# Editing a nanobody against a bacterial phospholipid methyltransferase

The target is phosphatidylethanolamine/phosphatidyl-N-methylethanolamine N-methyltransferase from Betaproteobacteria.

Target sequence: MPPPDSRHGAGGSRAAQDLVVDSKALQGAGARDSWRTLSGATDRDRARAARDALADTFFAHFLRAPALVGGIVPSSRVLARAMSRHATGYDAIVELGAGGGSITRWLAADHPRAALTVIERSPEMARRLARAWPRAHVHHGCVHERAECLESLPARTVAVSSLPFRSLPADLAHATIAVIERFLLGHRGRSLVQYSYGLREPFAFGSTALAWRRAERVWRNVPPAIVWIAEQAVEGR

Starting nanobody, numbered sequentially along the chain: EVQLVESGGGVVQPGGSLRLSCVASRISFRLNSAAWYRQTPGNQRDWLATIVILNITSYADSVKGRFTVSRDNAKNTVYLQMNSLRPEDTALYYCRDIRYGYWGQGTLVTVSS

A model of the two together, with the target as the first chain:
Amino acid sequence: MPPPDSRHGAGGSRAAQDLVVDSKALQGAGARDSWRTLSGATDRDRARAARDALADTFFAHFLRAPALVGGIVPSSRVLARAMSRHATGYDAIVELGAGGGSITRWLAADHPRAALTVIERSPEMARRLARAWPRAHVHHGCVHERAECLESLPARTVAVSSLPFRSLPADLAHATIAVIERFLLGHRGRSLVQYSYGLREPFAFGSTALAWRRAERVWRNVPPAIVWIAEQAVEGR
Amino acid sequence: EVQLVESGGGVVQPGGSLRLSCVASRISFRLNSAAWYRQTPGNQRDWLATIVILNITSYADSVKGRFTVSRDNAKNTVYLQMNSLRPEDTALYYCRDIRYGYWGQGTLVTVSS
């Protein structure tokens, strides 16, 4: 059980330390004020601070050890906002590979009524994402392991992906694509939003029933990026 | 301690069939994904097929329609059924666990005219 972080924190796991800190804050604030502290602005303030810390932590990890964060490159604000714009009008959003939450923050802010699910491979990043966006359903794991999760989502769900398909090992890329294909083919109202830096499609589907289209060019990103949307092909149109 | 053991390789005539098996120990295919690769001398390993949970499958174009990946979770085994074999299918065939990245030691398939 002892990960490298086994003794880190005063007397226990990070979850236990968080609970202890919250208990001490309640103790210091007095009993009659505790519900306001826990239920109101303090929760919002904690989430905001967690989001800021997550972004800093992810960027530092990316610079020192890209493999620790799955090789996911942090998205610029301009690209992240463009990605979020194309998730409009869905009952649910599932983010595939959130990293430091650079796109997650805009998905949550721009689509407050949509159910937000996040699938993140890094257990550390997944814990931080759940703390930063408490209303999100964060699943620790790889996308290819979460096919049931994707199938259980509402019919009108958009997947938003920053996964670096060209850098993934072939088997992982194909396993992930296969799960995405099943998700998209399960209902006609589903789509995938993915970016690329080149002019080519982010990846090829094995099914001819699925098609890519360019949704937006993001010239103010470095390097410039293209936002792509995949969905079931419209025959005859 | 984790082991992936491939078996079922051998010598077969063109047009023939073989079924490869990959048995895992100390890890489970039930909640994991597996892939088949092959390697010819002097070349990198080529991805052939993937099977994930819910028996979702994907195939390289070179083998689509001829090869079928499947699994038996009770035996913790993944299979590769190879039909309509061609001389260019001659290779060392490997099983790979996708979650943890373990490789088997390989099983040789020779398709000789």

All structures and binding effects here come from computation, not experiment.

## Step 1

Leu31Val + Ser58Tyr is predicted to bind far worse than the starting design, which remains the parent. Before the edits, Leu31 in CDR1 only grazes target Glu145, and Ser58 in CDR2 lightly touches target His174 and Ala178. The variant has no reliable pose. A tyrosine ring may crowd the target helix, but such faint original contacts do little to explain the loss.

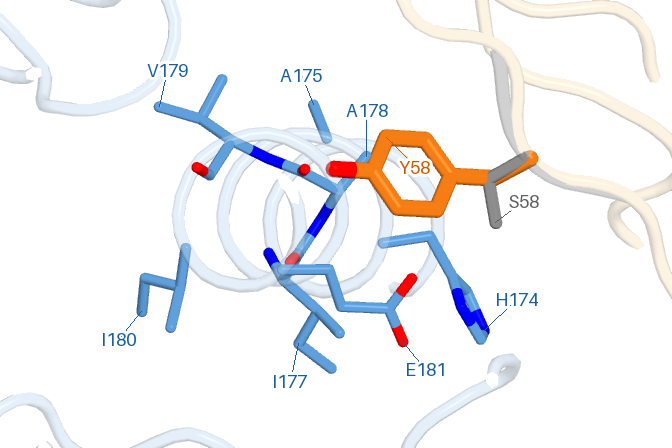
Ser58Tyr laid onto the parent's pose near target His174 and Ala178, with the old side chain gray, the new one orange and target residues blue. In every panel, a dashed line is a polar contact in that particular model; some don't hold up in repeat predictions, and the text doesn't count them.

## Step 2

With Arg30Lys + Ile53Pro, predicted binding is improved, and both edits carry forward. Position 30 in CDR1 has no steady target contact with either side chain. In CDR2, Ile53 lies against target Glu145 and Ala147, whereas proline keeps only Glu145. Neighbouring Leu54 also loses touch with target Arg182. The contacts therefore do not explain the gain. Proline restricts the backbone and may steady the loop, though neither edit is tested alone.

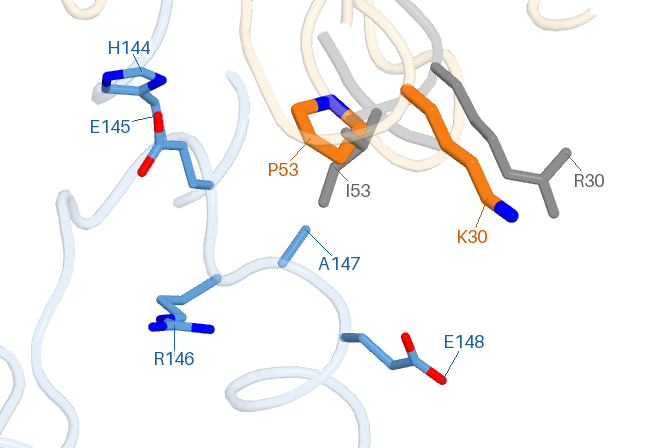
Ile53Pro and Arg30Lys, shown with target residues His144 through Glu148.

## Step 3

Asn32Lys + Asn55Asp + Arg99Lys is predicted to bind better and becomes the parent. In CDR1, Asn32 only brushes target Glu145, while the longer lysine rests against it. In CDR3, Lys99 keeps the salt bridge that arginine makes with the same glutamate and adds a backbone hydrogen bond to target Arg121. Position 55 in CDR2 makes no lasting contact before or after. Extra positive charge beside an acidic loop residue plausibly helps, but the credit belongs to the edits as a group.

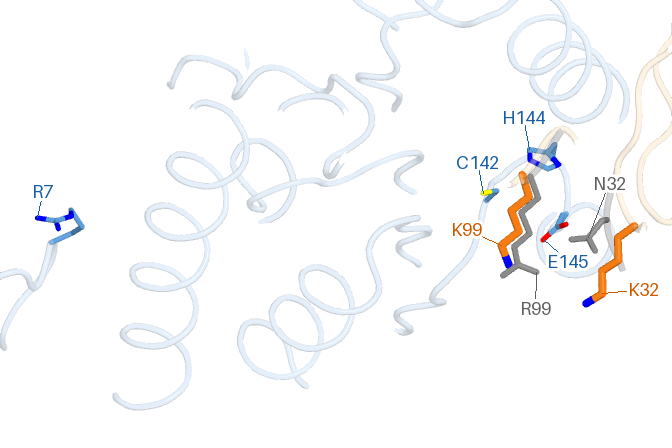
Arg99Lys and Asn32Lys, shown with target Cys142, His144 and Glu145.

## Step 4

Ser33Asp + Ile98Tyr sharply reduces predicted binding, so the parent stays. Ser33 in CDR1 hydrogen-bonds to target His144. Aspartate merely touches that histidine and puts a negative charge close to target Glu145. Ile98 in CDR3 fits against target His144, Leu172 and Asp171, spanning a loop and a helix. Tyrosine gains a hydrogen bond to Asp171 but leaves Leu172.

The pose shifts, bringing binder Ser58 against target His174. Binder Ala35 and Tyr37 lose their packing on Asp171, and Tyr37 its bond to that residue's backbone. Charge repulsion and a poorly fitting ring could both contribute.

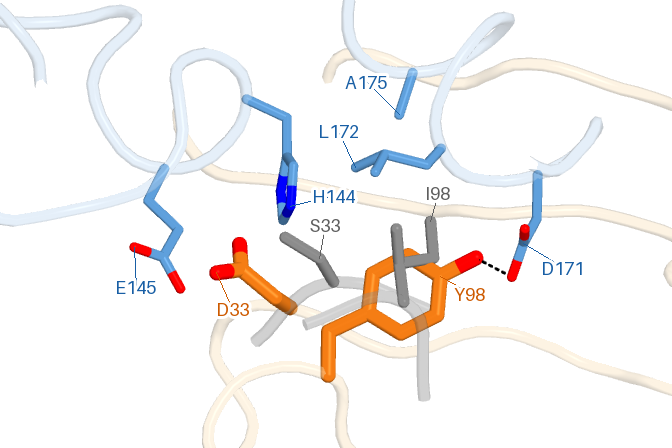
Ile98Tyr and Ser33Asp, shown with target His144, Glu145, Asp171 and Leu172.

## Step 5

Ser33Asn + Ser58Gly is predicted to bind much worse and is dropped. Asn33 preserves the hydrogen bond to target His144 and also packs against it. Gly58 gives up serine's light contact with target His174 and Ala178. Elsewhere in CDR2, Val52 leaves target Ala175 and Pro53 leaves target Glu145. Glycine may loosen this part of the binder, although the direct changes look small for so large a loss.

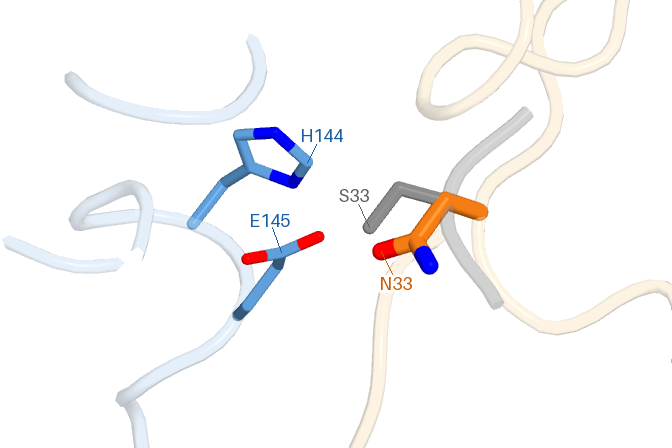
Ser33Asn beside target His144 and Glu145.

## Step 6

For Ser33Asn + Thr50Gly, predicted binding is essentially unchanged, and the parent is kept. This time Asn33 touches target His144 without a hydrogen bond. In CDR2, glycine removes the contact of Thr50 with target Ala175. Binder Val52 also leaves Ala175, and binder Arg96 stops packing on target Asp171.

These contacts appear dispensable here, unless the edits offset each other. Since Asn33 is tolerated in this pairing, suspicion for step 5 falls more on Gly58 or on that particular combination.

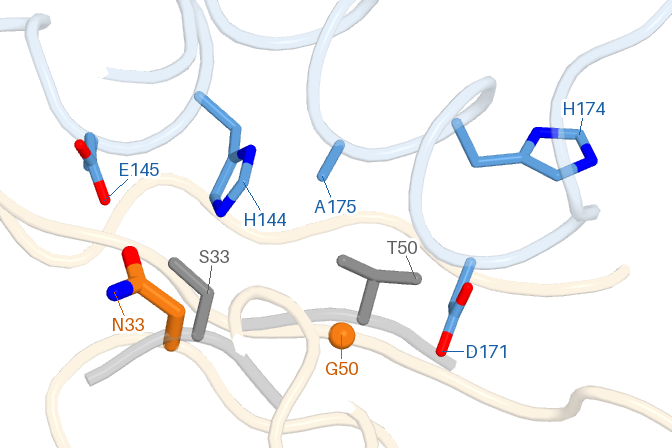
Ser33Asn and Thr50Gly, shown with target His144, Asp171 and Ala175.

## Step 7

Val52Thr + Pro53Thr brings a large drop in predicted binding and is not kept. Val52 in CDR2 lies against target His144 and Ala175. Threonine has a similar shape but a polar hydroxyl, and it contacts Ala175 and Val179 instead. Thr53 touches target Glu145 just as proline does. Placing a hydroxyl against nonpolar helix residues may be costly, as may losing proline's rigidity, and this pair cannot separate the two.

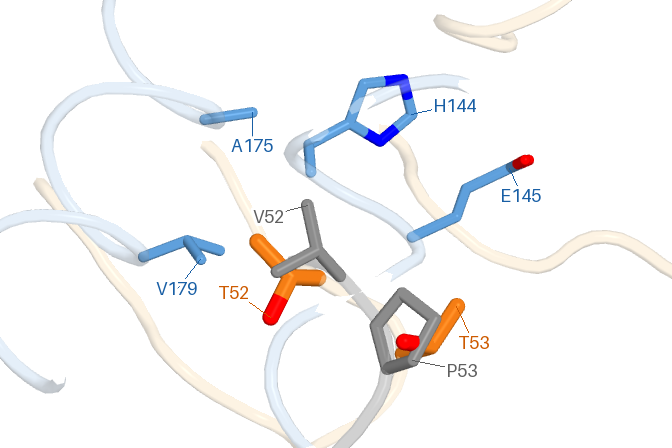
Val52Thr and Pro53Thr, shown with target His144, Glu145, Ala175 and Val179.

## Step 8

Ser28Gly + Thr50Asn improves predicted binding, making this variant the parent. Position 28 in CDR1 has no steady contact in either form. Thr50 rests on target Ala175, whereas asparagine lies against target Asp171 and hydrogen-bonds to its backbone. Binder Ser58 gains a bond to the backbone of target His174, while Val52 lets go of Ala175.

An amide is well suited to pairing with exposed backbone groups, so the new bonds along this helix are a likely source of the gain. An indirect effect of Gly28 remains possible.

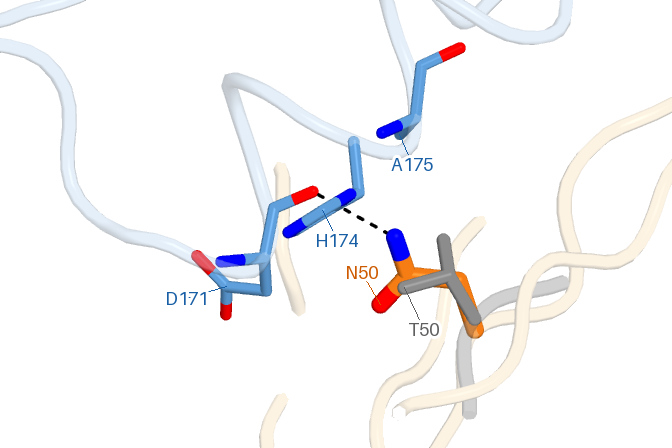
Thr50Asn beside target Asp171, His174 and Ala175.

## Step 9

Leu54Ser + Arg96Tyr is predicted to bind far worse, leaving the parent in place. In the parent, Leu54 in CDR2 packs against target Ala147, Glu148 and, once again, Arg182. Arg96 in CDR3 forms a salt bridge with target Asp171. No dependable pose emerges for the variant. Serine offers much less packing surface and tyrosine has no positive charge, so either edit could remove important support.

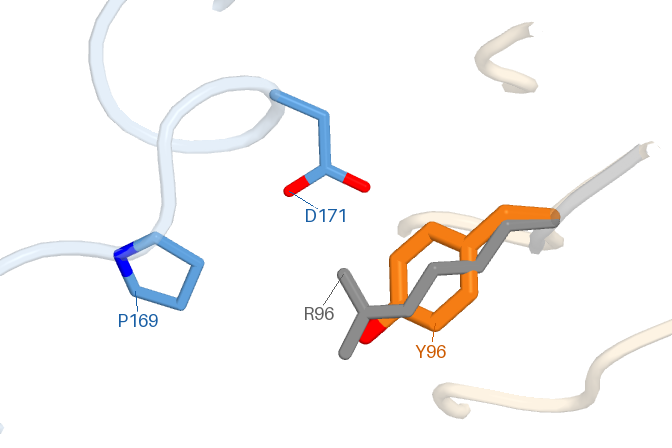
Arg96Tyr laid onto the parent's pose near target Pro169 and Asp171.

## Step 10

With Arg96His + Lys99Thr, predicted binding is greatly reduced, and neither edit is retained. These CDR3 positions supply the parent's salt bridges, Arg96 to target Asp171 and Lys99 to target Glu145. Histidine is shorter and usually neutral, and threonine is short and uncharged. The variant cannot be placed with confidence, which is consistent with the target's acidic residues needing long, positive partners.

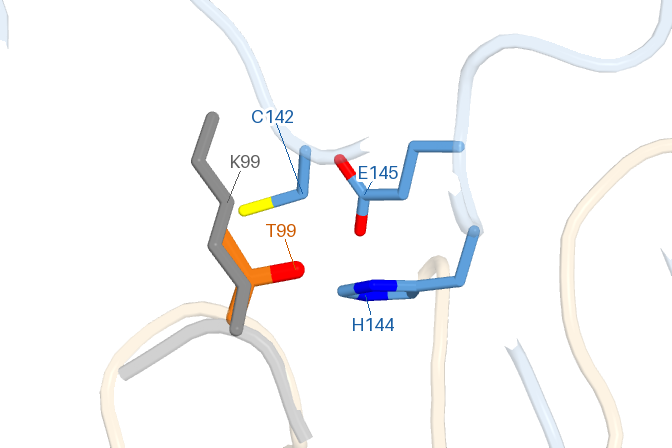
Lys99Thr laid onto the parent's pose near target Cys142, His144 and Glu145.

## Step 11

Ala35Pro + Ile98Thr is predicted to bind much worse and is discarded. Ala35 in CDR1 sits against target Asp171, which proline scarcely reaches. Thr98 trades isoleucine's packing on target His144, Asp171 and Leu172 for a hydrogen bond to target Glu145. Binder Tyr37 and Asn50 both lose their bonds to the Asp171 backbone.

Binder Leu54 and Ile56 pick up contacts with target Glu151 and Val179, respectively, but Lys32 comes near the like charge of target Arg146. The new contacts apparently cannot replace the weakened hold around Asp171.

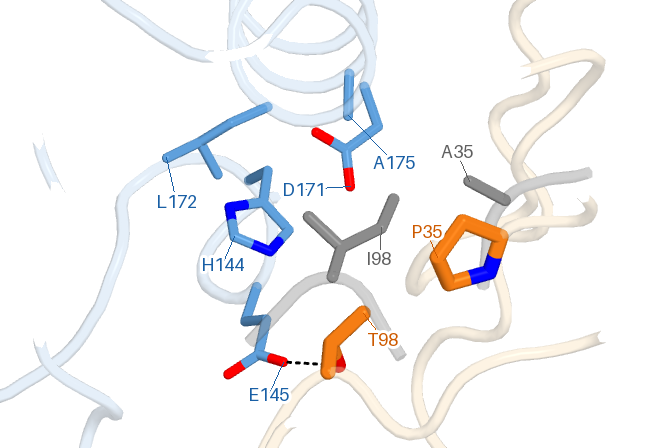
Ile98Thr and Ala35Pro, shown with target His144, Glu145, Asp171 and Leu172.

## Step 12

Ser33Tyr + Ile98His cuts predicted binding steeply, and the parent stands. In this parent, Ser33 hydrogen-bonds to both His144 and Glu145 of the target, while Ile98 packs between His144 and the helix bearing Leu172. The variant yields no trustworthy pose. Two rings may be hard to accommodate so close to the same target histidine, and His98 also makes a nonpolar position more polar.

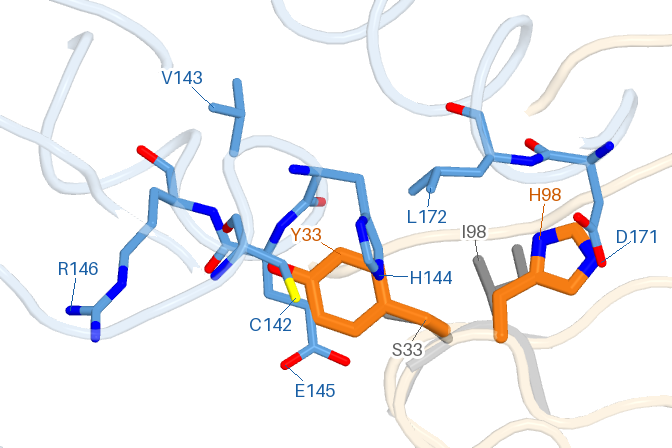
Ile98His and Ser33Tyr laid onto the parent's pose near target His144, Glu145, Asp171 and Leu172.

## Step 13

Ser33Asn + Ser58Arg is predicted to bind worse and is set aside. Asn33 keeps a hydrogen bond to target His144 but loses serine's contact with target Glu145. Arg58 replaces serine's bond to the target His174 backbone with a much wider reach. It hydrogen-bonds to target His174 and the Ala204 backbone, packs along His174, Ile177 and Ala178, and forms a salt bridge with Glu181.

Binder Asn50 and Ile56 gain contacts on that helix too, but Val52 and Pro53 leave target His144 and Glu145. A richer grip on the helix may come at the expense of the loop.

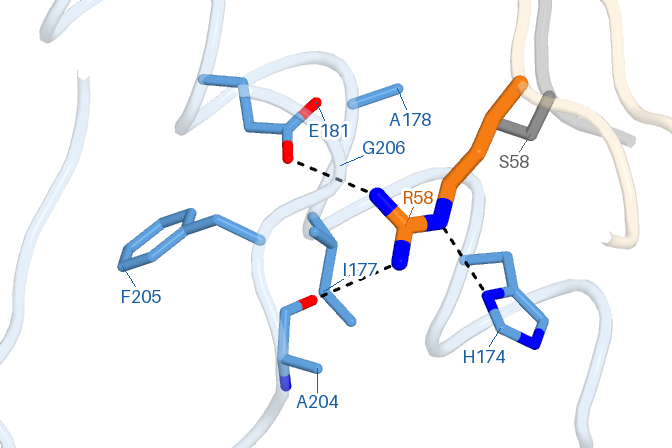
Ser58Arg, shown with target His174, Ile177, Ala178, Glu181 and Ala204.

## Step 14

Ser33Thr + Lys99Asp reduces predicted binding, so the parent is unchanged. Thr33 touches target His144 but makes neither of serine's hydrogen bonds. Asp99 bonds to His144, yet replaces the salt bridge to target Glu145 with a close pairing of negative charges. The pose moves, and binder Ile56 reaches target Val179, while Tyr37 and Ser58 lose their bonds to the target backbone. As in step 4, an added acid near Glu145 accompanies a displaced binder, suggesting repulsion.

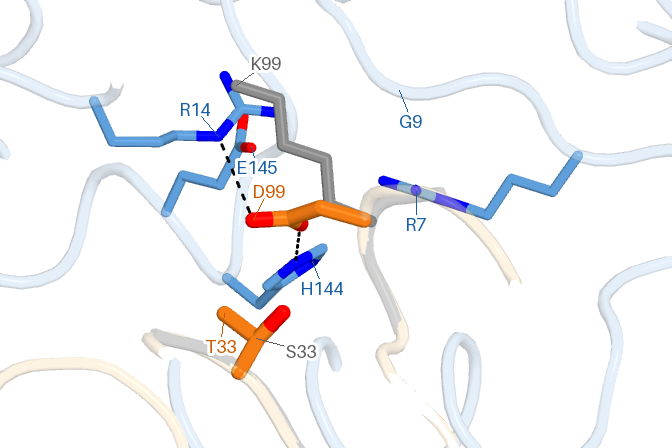
Lys99Asp and Ser33Thr, with the old binder laid onto the new pose, shown with target Arg7, Arg14, His144 and Glu145.

## Step 15

Val52His + Ile98Val is predicted to bind far worse and goes no further. Both original side chains pack on target His144, with Ile98 also reaching target Asp171 and Leu172. The variant has no convincing pose. Valine keeps position 98 nonpolar but shortens it, while histidine makes position 52 larger and more polar. The conservative edit cannot be judged apart from its more drastic partner.

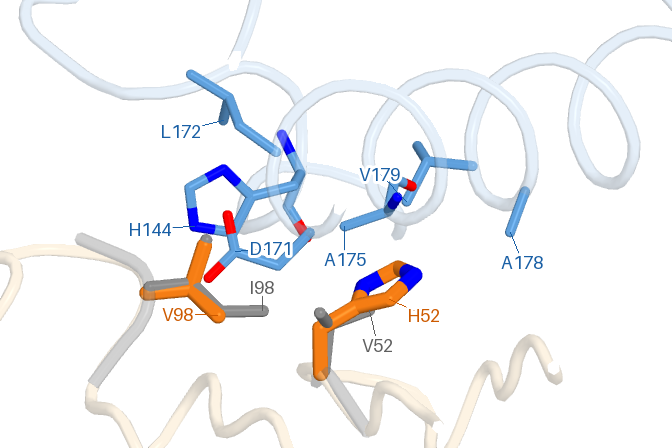
Ile98Val and Val52His laid onto the parent's pose near target His144, Leu172 and Ala175.

## Step 16

For Ser33Arg + Ser58Asn, predicted binding falls a long way, and both edits are rejected. The parent's serines make short-range hydrogen bonds, Ser33 to target His144 and Glu145, and Ser58 to the target His174 backbone. The variant's placement is too uncertain to read contacts from. Arginine's charge might suit Glu145, but its bulk may not fit at position 33, and Asn58 may not reproduce serine's geometry.

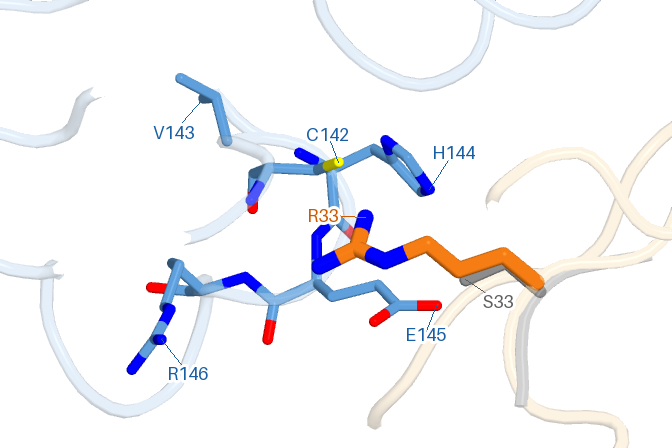
Ser33Arg laid onto the parent's pose near target residues Cys142 through Arg146.

## Step 17

Lys32Leu + Ser33Lys + Asn50Ser is predicted to bind much worse, and the parent is retained. Leucine removes the positive charge that Lys32 holds against target Glu145. Lysine replaces the compact hydrogen-bonding Ser33, and Ser50 may be too short to reach the target Asp171 backbone as asparagine does. Without a reliable pose, and with both the loop and helix contacts edited, no single cause can be assigned.

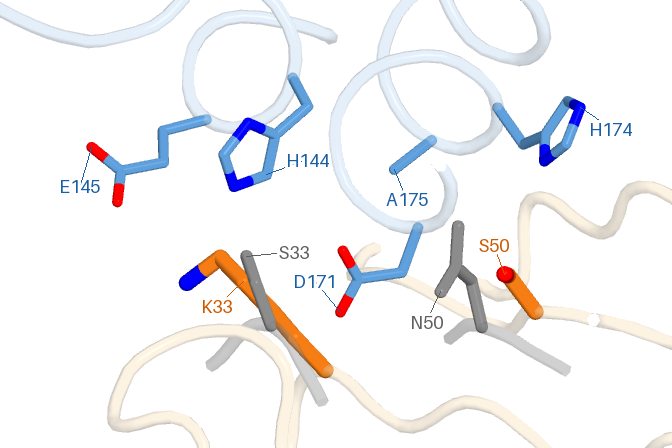
Ser33Lys and Asn50Ser, shown with target His144, Glu145 and Asp171.

## The resulting design

The best design is the one from step 8, carrying Ser28Gly + Arg30Lys + Asn32Lys + Thr50Asn + Ile53Pro + Asn55Asp + Arg99Lys. It is predicted to bind far better than the start, and its interface is modelled with confidence.

Final sequence: EVQLVESGGGVVQPGGSLRLSCVASRIGFKLKSAAWYRQTPGNQRDWLANIVPLDITSYADSVKGRFTVSRDNAKNTVYLQMNSLRPEDTALYYCRDIKYGYWGQGTLVTVSS

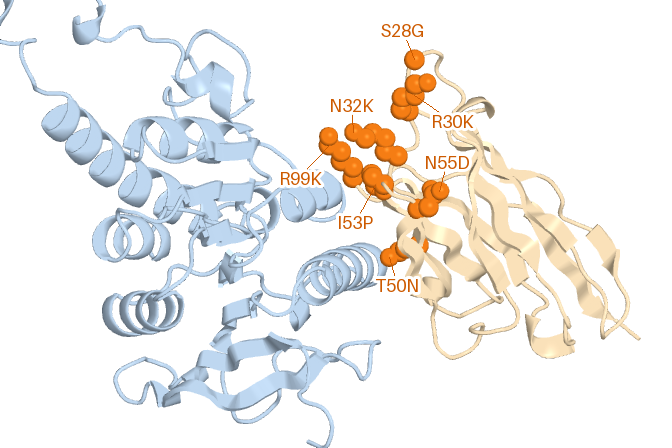
The whole final complex, with the target pale blue, the binder pale orange and side chains that differ from the start as orange spheres.

## What this target wants from a binder

The predictions favor holding two neighbouring sites at once. At the helix site, target Asp171 takes a salt bridge from binder Arg96, hydrogen bonds from Tyr37 and Asn50, and close packing from Ala35. Framework Trp47 covers target Ala170, Asp171 and His174, and a small polar Ser58 bonds to the His174 backbone.

At the loop site, target Glu145 is best served by positive side chains at binder positions 32 and 99, with Pro53 alongside. A compact hydrogen-bonding residue is favored at position 33, ideally serine, though asparagine is tolerated in one pairing.

Nonpolar side chains complete the modelled fit. Binder Ile98 bridges target His144 and Leu172, and every variant that replaces it has far lower predicted binding. Val52 rests on His144, while Leu54 and Ile56 cover the patch around target Ala147, Ala178 and Arg182.

The predictions argue against acids near target Glu145, bulky residues at binder position 33, loss of the CDR3 positive charges, and new peripheral contacts that come at the expense of either site. Because every step combines edits, these preferences are inferred from patterns across variants.